# Substitutions in a nanobody against the antitoxin HigA

Target, an addiction module antidote protein of the HigA family: MLPKFRIATHPGAILQAEFLKPMGITQAKLARSLQISLNRVNEMIRGKRGITPESALLLAAYFGNSPEFWMNLQAAHDLSQAREGMRKRPGGAVVRMKGRAGRAHGAD

Starting nanobody (VHH): EVQLVESGGGLVQAGGSLRLSCAASGFTVSTFFMDWYRQAPGKQRVVVASIFLGGLLYYSNSVKGRFTISRDNAKNTVYLQMNSLKPEDTAVYYCAATEKDKELGIIKKYWGQGTQVTVSS

A model of the two together, with the target as the first chain:
Amino acid sequence: MLPKFRIATHPGAILQAEFLKPMGITQAKLARSLQISLNRVNEMIRGKRGITPESALLLAAYFGNSPEFWMNLQAAHDLSQAREGMRKRPGGAVVRMKGRAGRAHGAD
Amino acid sequence: EVQLVESGGGLVQAGGSLRLSCAASGFTVSTFFMDWYRQAPGKQRVVVASIFLGGLLYYSNSVKGRFTISRDNAKNTVYLQMNSLKPEDTAVYYCAATEKDKELGIIKKYWGQGTQVTVSS
């Protein structure tokens, strides 16, 4: 049995809940330390902006982890959103991808 | 001072299991960001599992469903239970701890020496 698909947590939520909050780092302090705008930090935290490779490098340098950690979280989030979108397509998108549309319609 | 000592590595046949331990001293594991990394021959060191400060667990796609990270606060030890091992899991495994600097949020990461895991066919 395959596990059910779930939307992976946005990396910005992880940044807030697992890094900034427990370490007592404000969004303003992070923005100053990374030399990026407060709005850019706020949008990442709110999930309105993805973690780009540039942001991943900045965060990794600041927190001492790897850029791949941030990029893997972003990829997991993006893929989970795409899978959920495919699941919600009318008629089950997987069937449509196996053959040309129209042919499969009459087989049910 | 801060020290991390990994143990539990060794030679195991494919399909087998190992449990790695990371005994910490000089700090409390629940207050640090704890990770397991691995470095395969000729490859870069990559994260395989993490326990974040808020309790969230992370696993890389290559180990998800097979490996389990956990911590025992009473023993100040972090574990990596590795099941269904494959030859591609062969690597040196490292424990890492990351602390928050008290002043400006400067981040420090500490590494253990690593423990060799070899999975034979």
């Amino acid at each position: 049995m395959l596990p059910k698909f779930r939307i992976a947590t946005h990396p910005g939520a992880i940044l807030q809940a697992e890094f900034l909050k427990p370490m007592g780092i404000t969004q303003a302090k992070l923005a100053r330390s990374l030399q990026i705008s407060l709005n850019r930090v706020n949008e990442m935290i709110r999930g309105k902006r993805g973690i780009t490779p540039e942001s991943a490098l900045l965060l990794a340098a600041y927190f001492g982890n790897s850029p791949e950690f941030w990029m893997n979280l972003q990829a997991a989030h993006d893929l989970s959103q795409a899978r959920e979108g495919m699941r919600k397509r009318p008629g089950g998108a997987v069937v449509r991808m196996k053959g040309r549309a129209g042919r499969a319609h009459g087989a049910d | 001072e801060v020290q991390l000592v990994e143990s539990g590595g060794g030679l195991v046949q494919a399909g087998g299991s190992l449990r790695l331990s990371c005994a910490a001293s000089g700090f409390t594991v629940s207050t640090f960001f704890m990770d397991w990394y691995r470095q395969a021959p000729g490859k870069q060191r990559v994260v395989v599992a993490s326990i974040f400060l808020g309790g969230l667990l992370y696993y890389s796609n290559s180990v998800k469903g097979r490996f389990t990270i956990s911590r025992d606060n009473a023993k100040n030890t972090v574990y990596l239970q590795m099941n269904s091992l494959k030859p591609e899991d062969t690597a040196v495994y490292y424990c890492a701890a990351t602390e928050k600097d008290k002043e400006l949020g400067i981040i420090k990461k500490y590494w253990g020496q690593g423990t060799q895991v070899t999975v034979s066919s």

The site on HigA is largely helical. One stretch supplies Ile14, Ala17, Glu18, Phe19, Pro22 and Met23, then loops away through Gly24 and Ile25. Another supplies Tyr62 and Phe63, a loop from Gly64 to Ser66, and then Glu68, Phe69, Asn72 and Leu73.

Every structure here is computed, and every binding outcome is inferred from those models, with nothing measured. Residues are numbered sequentially along each chain, without an antibody numbering scheme. Each design is made from the template, the best sequence up to that point, and compared with it.

## CDR1 and CDR2

What does F33I do in the nanobody's CDR1? It is predicted to strengthen binding. Phe33 rests against target Phe19, and Ile33 keeps that contact while also meeting target Met23. The smaller, branched side chain may fit this hydrophobic patch more comfortably than a flat ring. F33I is carried forward.

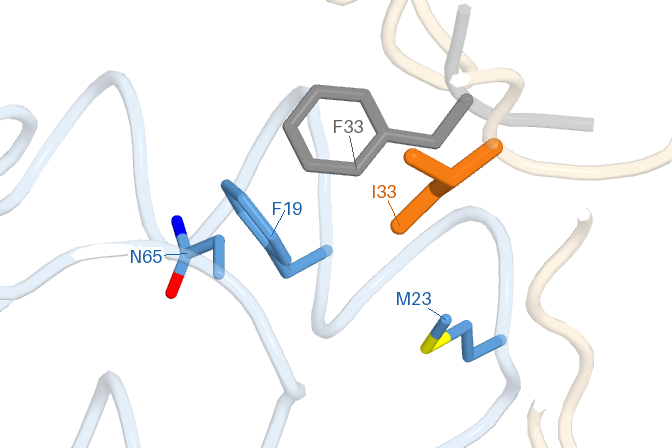
F33I beside target Phe19, Met23 and Asn65, with the old side chain in gray, the new one in orange and the target's residues in blue. In every panel, a dashed line is a polar contact in that particular model; some don't hold up in repeat predictions, and the text doesn't count them.

How do G54M and L56F fare together in CDR2? Predicted affinity increases, and both join the template. Met54 keeps the backbone hydrogen bond that glycine makes to target Glu18 and adds packing against Glu18 and Pro22. Phe56, like leucine, lies against target Ile14 and Glu18, but it also reaches Leu73 and forms its own backbone hydrogen bond to Glu18.

The added coverage apparently outweighs the loss of packing between binder Lys109 and target Gly64, although neither substitution can be credited alone.

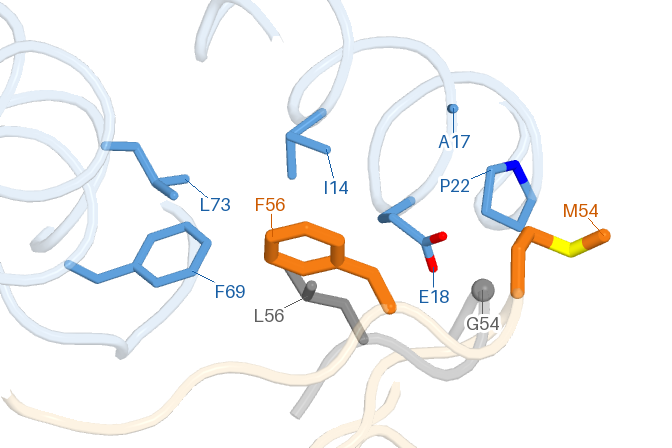
G54M and L56F with target Ile14, Ala17, Glu18, Pro22, Phe69 and Leu73.

## Around the target's aromatic residues

What happens with T98F in CDR3? Predicted affinity decreases sharply. Thr98 only grazes target Phe63, and with phenylalanine there the nanobody cannot be placed reliably on the target. A light contact need not mean spare room: the ring may crowd the interface or disturb its own loop.

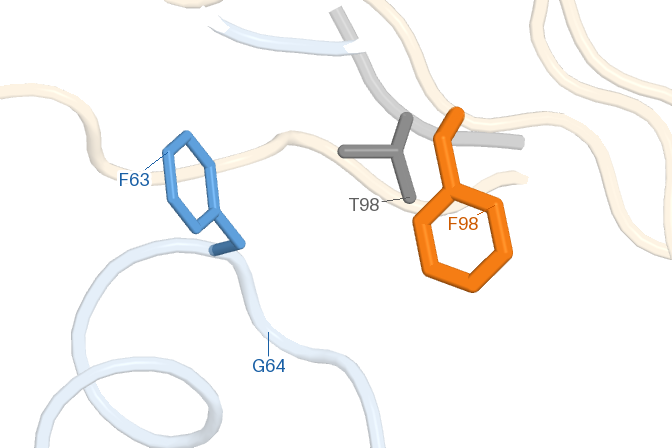
T98F near target Phe63 and Gly64.

How does F52H, in CDR2, compare with the template? It is a much poorer predicted binder. Histidine meets the same target residues as phenylalanine: Glu18, Phe19 and Phe69. Elsewhere, target Met23 loses contact with binder Ile107 and regains it with Ile33, a contact the current template lacks, while binder Lys109 again packs against target Gly64.

With the neighbours of position 52 unchanged, the likely cost is chemical. A smaller, polar ring is a poor match for a hydrophobic surface of phenylalanines.

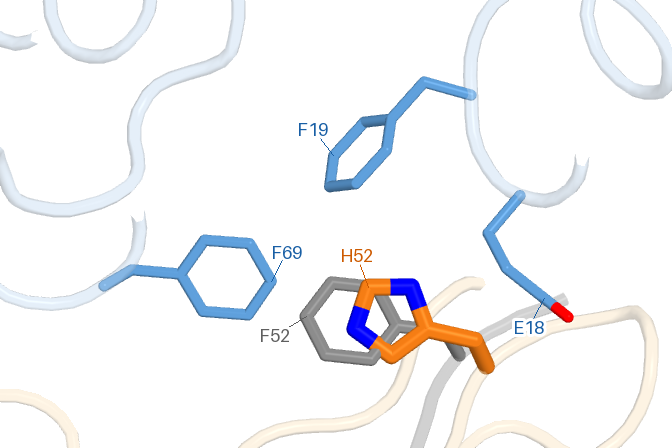
F52H with target Glu18, Phe19 and Phe69.

What is the effect of I107F in CDR3? It is predicted to weaken binding. Ile107 sits against target Met23 and Phe63. The ring keeps these partners and adds target Ile25 and Tyr62, and binder Ile33 picks up target Met23. The wider contacts do not explain the decline, though fitting the ring in may carry some strain.

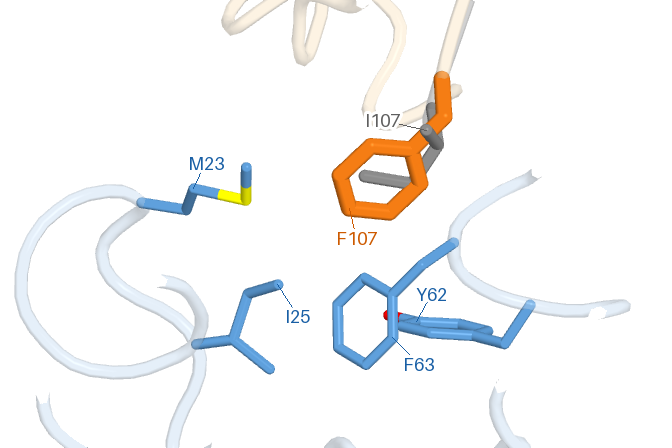
I107F among target Met23, Ile25, Tyr62 and Phe63.

And K109N, further along CDR3? Predicted affinity falls steeply. Lys109 donates a hydrogen bond to the backbone of target Gly64, whereas Asn109 bonds to the backbone of target Phe63. These target residues lie where a helix ends, and exposed carbonyls in such places often favor a positive charge. Lysine's charge and reach may therefore matter more than simply having a hydrogen bond.

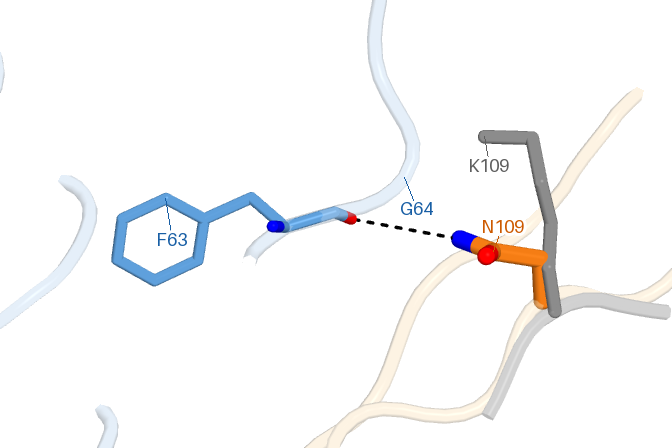
K109N beside target Phe63 and Gly64.

## CDR2 and the base of CDR3

What follows from placing tyrosines side by side with F52Y and L53Y? The pair is predicted to weaken binding greatly. Tyr52 retains the contacts of Phe52 with target Glu18, Phe19 and Phe69. Tyr53 keeps leucine's backbone hydrogen bond to target Glu18, but its packing shifts from target Pro22 and Met23 to Glu18 and Pro22. Binder Lys100 also loses its hydrogen bond to the backbone of target Met23.

Burying a hydroxyl at position 52 could be costly, in keeping with the histidine result, but the change at 53 may contribute as well.

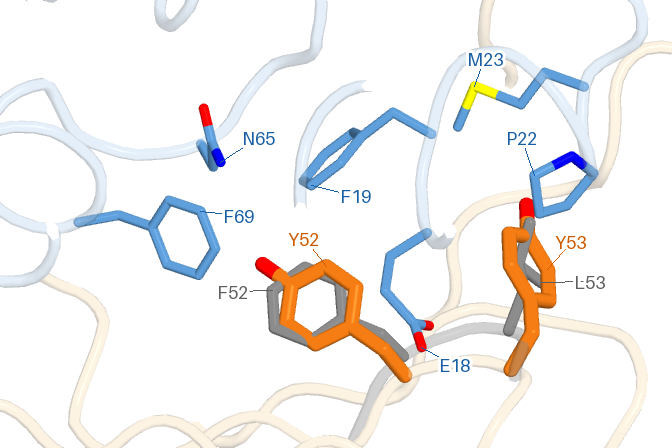
F52Y and L53Y with target Glu18, Phe19, Pro22, Met23, Asn65 and Phe69.

How does the design with F56L and Y58F do? It is a poorer predicted binder. Back as leucine, position 56 holds on to target Ile14 and Glu18 and gains Phe69, but gives up Leu73 and the backbone hydrogen bond to Glu18. Phe58 stays against target Phe69 and adds Glu68, yet lacks the hydroxyl that links Tyr58 to target Asn72.

Either loss could be responsible. New hydrogen bonds from binder Tyr37 and Lys100 to the backbones of target Gly64 and Gly24, respectively, do not compensate, nor does contact between binder Ile33 and target Met23.

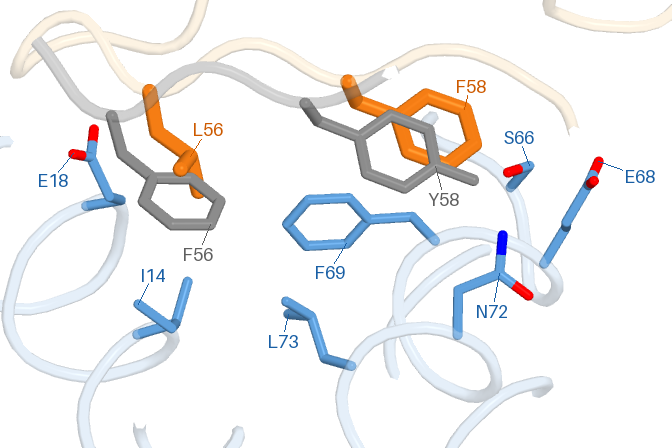
F56L and Y58F with target residues including Ile14, Glu18, Glu68, Phe69, Asn72 and Leu73.

What does Y58I do on its own? It greatly lowers predicted affinity and leaves no dependable model of the complex. Tyr58 lies against target Phe69 while hydrogen-bonding to Asn72. Isoleucine has no polar tip and is probably too short and bulky near the backbone to stand in for the ring.

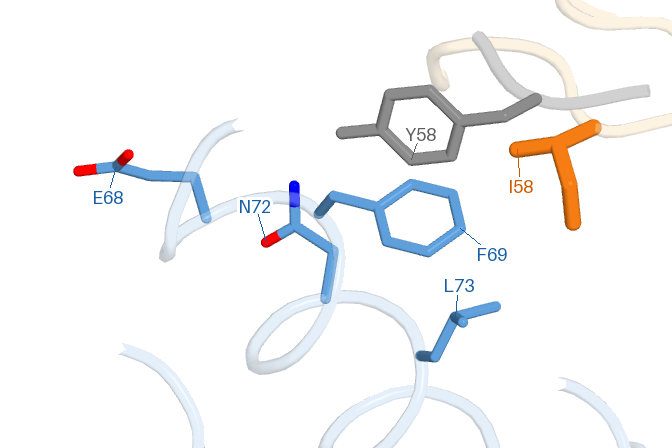
Y58I near target Glu68, Phe69, Asn72 and Leu73.

What about valine in both loops, through M54V and T98V? This is a far poorer predicted binder. Val54 keeps the backbone hydrogen bond and packing with target Glu18 but falls short of Pro22, and binder Leu53 loses target Met23. Val98, like threonine, merely brushes target Phe63. The cost may lie in the reduced CDR2 packing, in the missing threonine hydroxyl, or in both.

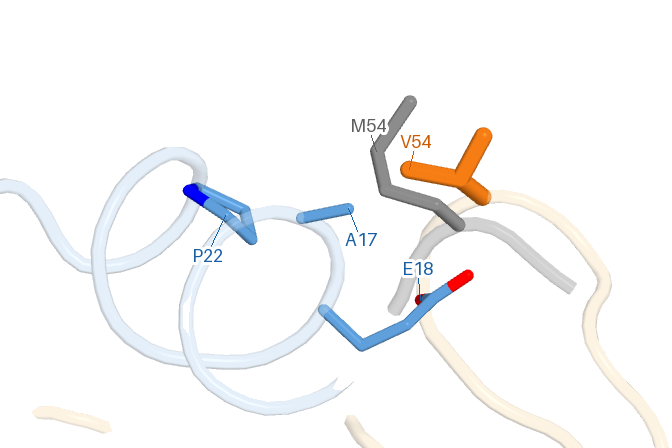
M54V beside target Ala17, Glu18 and Pro22.

How do F56V and Y58W, which shrink one CDR2 side chain and enlarge another, turn out? Predicted affinity drops a long way, and the bound arrangement becomes uncertain. Valine probably cannot span target Ile14, Glu18 and Leu73 as Phe56 does. Tryptophan is aromatic, but may not reproduce the fit of Tyr58 to target Phe69 and Asn72. This design cannot separate the two effects.

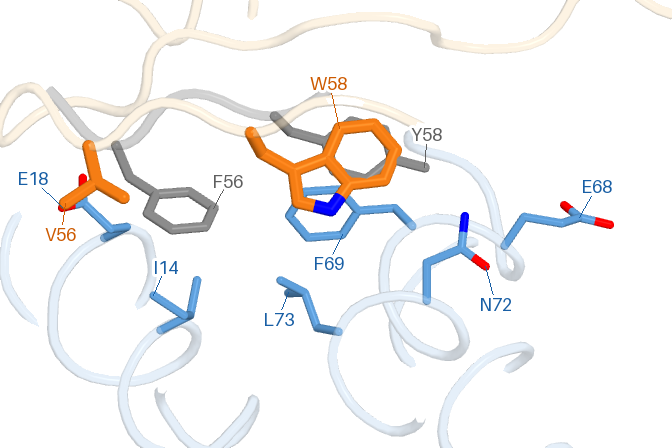
F56V and Y58W with target Ile14, Glu18, Glu68, Phe69, Asn72 and Leu73.

What comes of adding a side chain in CDR2 with G55F? It is predicted to weaken binding severely. Gly55 makes only glancing contact with target Glu18, and the phenylalanine version yields no trustworthy complex. Glycine permits backbone angles that other residues resist, so its role may be to let the loop turn.

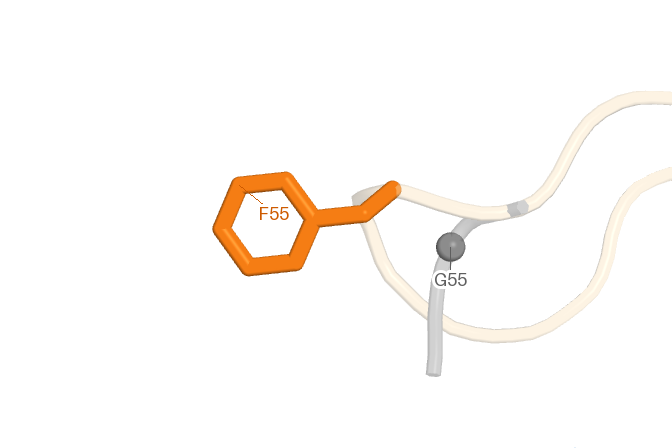
G55F, with the variant laid onto the template's pose and no target residue close enough to be drawn.

How does a polar substitution, T98Q, fare at the base of CDR3? The result is a much poorer predicted binder. The faint contact of Thr98 with target Phe63 explains little, and the glutamine design has no reliable placement to inspect. Taken with T98F, it suggests that larger side chains fit badly here, whether polar or hydrophobic.

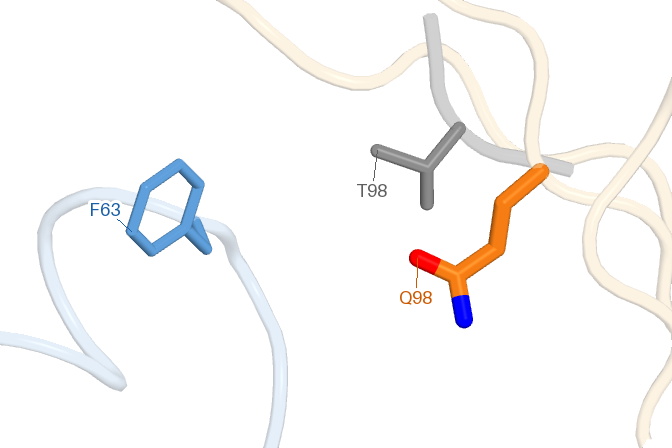
T98Q near target Phe63.

What does F56I change in CDR2? Predicted affinity decreases greatly. Phe56 bridges target Ile14, Glu18 and Leu73, while with isoleucine the nanobody's position is unresolved. Hydrophobicity alone seems insufficient. Since leucine here still gives a defined interface, branching next to the backbone, which isoleucine shares with valine, may be the difficulty.

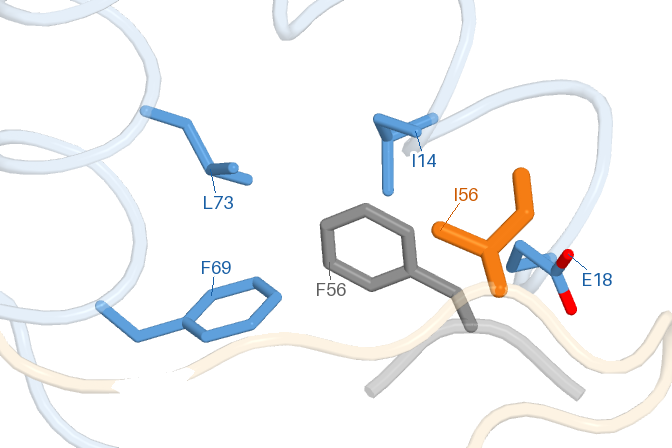
F56I with target Ile14, Glu18, Phe69 and Leu73.

What happens when L53P puts a proline into CDR2? It is predicted to strengthen binding, and the design becomes the template. Leu53 touches target Pro22 and Met23 and makes a backbone hydrogen bond to Glu18. Pro53, which has no backbone NH to donate, keeps only the contact with target Pro22. Binder Gly55 now bonds through its backbone to target Glu18, while binder Lys100 loses its bond to the backbone of target Met23.

The contacts alone do not account for the gain. Proline restricts the backbone and may hold the loop in a shape that suits target Glu18.

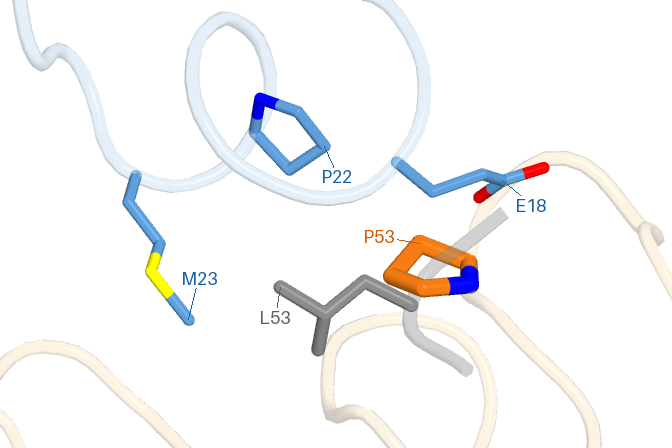
L53P beside target Glu18, Pro22 and Met23.

## Binder positions 58 and 100 and the surrounding loops

How do I33R in CDR1 and Y58T in CDR2 do together? They make a far poorer predicted binder, with no credible bound structure. Arginine brings a charge to the spot where Ile33 meets target Phe19. Threonine keeps a hydroxyl but probably lacks the reach of Tyr58 toward target Phe69 and Asn72. Either change might be enough to cause the drop.

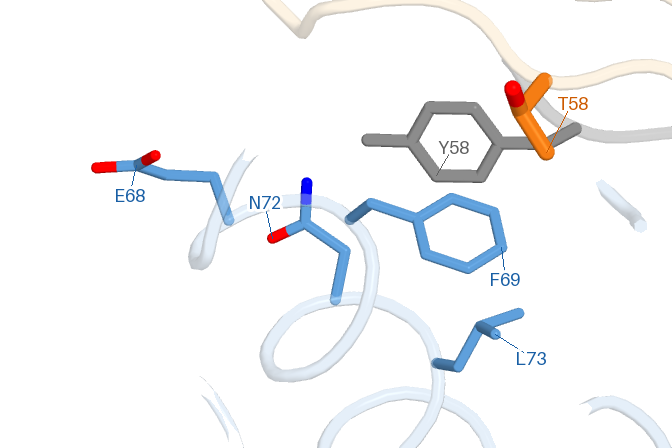
Y58T near target Glu68, Phe69, Asn72 and Leu73.

What if M54R and K100L move a positive charge from CDR3 to CDR2? Predicted affinity decreases markedly. Arg54 lies against target Glu18 with no modelled salt bridge, and the backbone hydrogen bonds from binder positions 54, 55 and 56 to that glutamate all disappear. Binder Pro53 also leaves target Pro22. At position 100, lysine's contacts with target Met23 and Ile25 become leucine's with Phe19 and Met23.

The disrupted hold on target Glu18 is a plausible cause, though it cannot be assigned to one substitution.

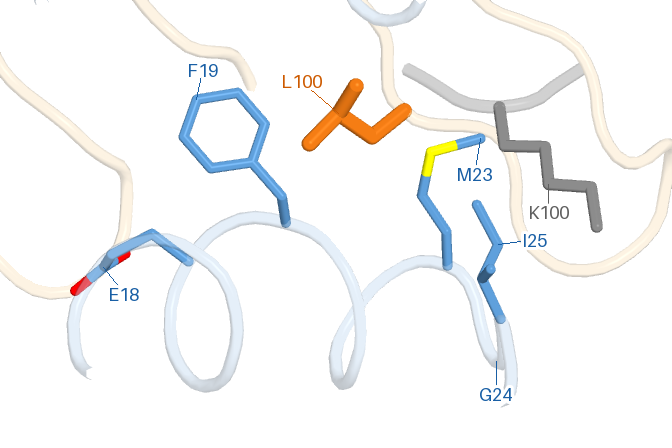
K100L with target Glu18, Phe19, Met23, Gly24 and Ile25.

Where does Y58M stand against the template? It is predicted to weaken binding. Methionine preserves the contact with target Phe69 and adds Leu73, but tyrosine's hydrogen bond to Asn72 is gone. Binder Gly55 also loses its bond to target Glu18, and binder Ile107 its contact with target Met23. A long, flexible chain seems to replace the ring's packing better than isoleucine does, while leaving the hydroxyl's role unfilled.

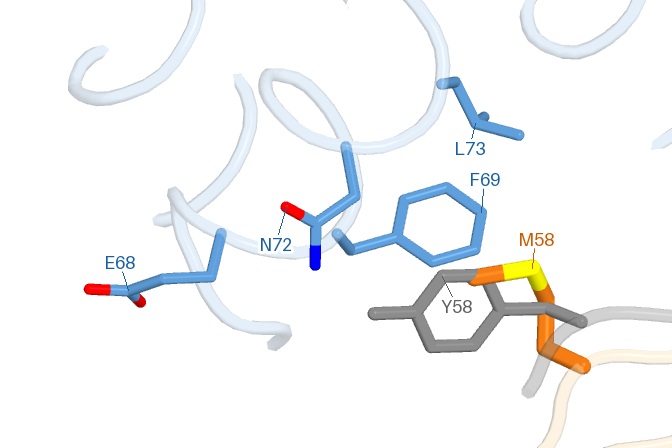
Y58M with target Glu68, Phe69, Asn72 and Leu73.

What is the result of K100I in CDR3? Predicted affinity is much lower, and the modelled complex is too uncertain to read. Lys100 rests against target Met23 and Ile25, presumably through its long hydrocarbon stem, which would leave the charged tip free to face water. A shorter, wholly hydrophobic side chain cannot do both, which may also apply to K100L.

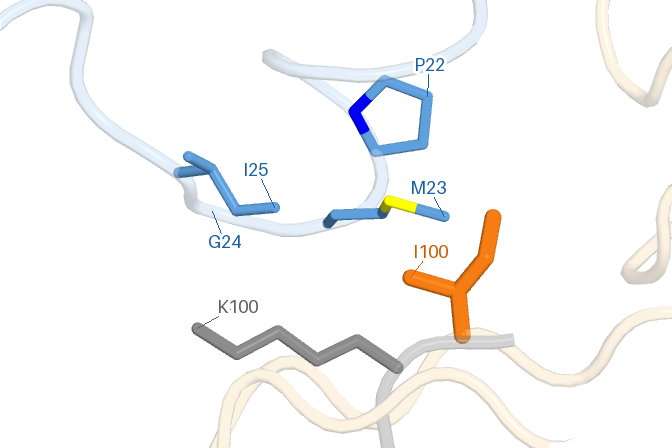
K100I near target Pro22, Met23, Gly24 and Ile25.

## The whole interface

The best design of the series carries F33I, L53P, G54M and L56F. It is a far better predicted binder than the starting nanobody, and its interface is modelled with confidence.

Its sequence: EVQLVESGGGLVQAGGSLRLSCAASGFTVSTFIMDWYRQAPGKQRVVVASIFPMGFLYYSNSVKGRFTISRDNAKNTVYLQMNSLKPEDTAVYYCAATEKDKELGIIKKYWGQGTQVTVSS

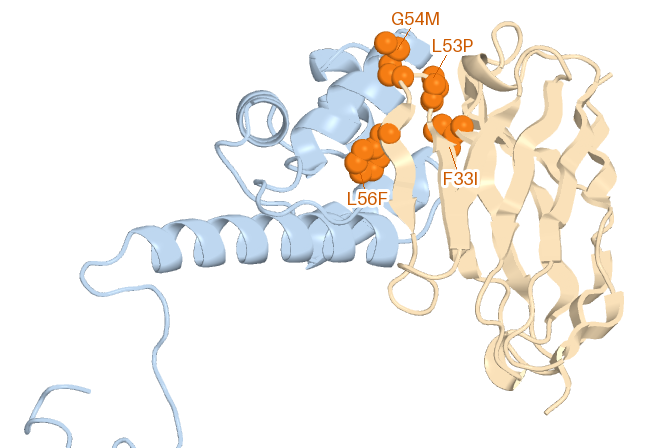
The whole final complex, with the target in pale blue, the binder in pale orange and the side chains that differ from the start as orange spheres.

What does this target want from a binder? The predictions favor a CDR2 whose backbone, at positions 54 to 56, hydrogen-bonds to target Glu18, with Pro53 and Gly55 probably setting the loop's shape. Around it they favor Phe52 against target Phe19 and Phe69, Phe56 across target Ile14 and Leu73, and Tyr58 with its ring on target Phe69 and its hydroxyl at Asn72. Met54 belongs to this arrangement, although its contribution is never isolated.

In the other loops, they favor isoleucine over phenylalanine at binder positions 33 and 107, facing target Phe19, Met23 and Phe63. They also favor a small threonine at 98 and long lysines at 100 and 109, the former lying along target Met23 and Ile25 and the latter reaching the backbone of target Gly64.

The predictions argue against polar rings at binder position 52, bulk at 55 or 98, and short side chains that branch next to the backbone at 56, 58 or 100. Extra contacts do not by themselves raise predicted affinity, and appear to help only when the side chain also suits the shape of its loop and the chemistry of the surface it covers.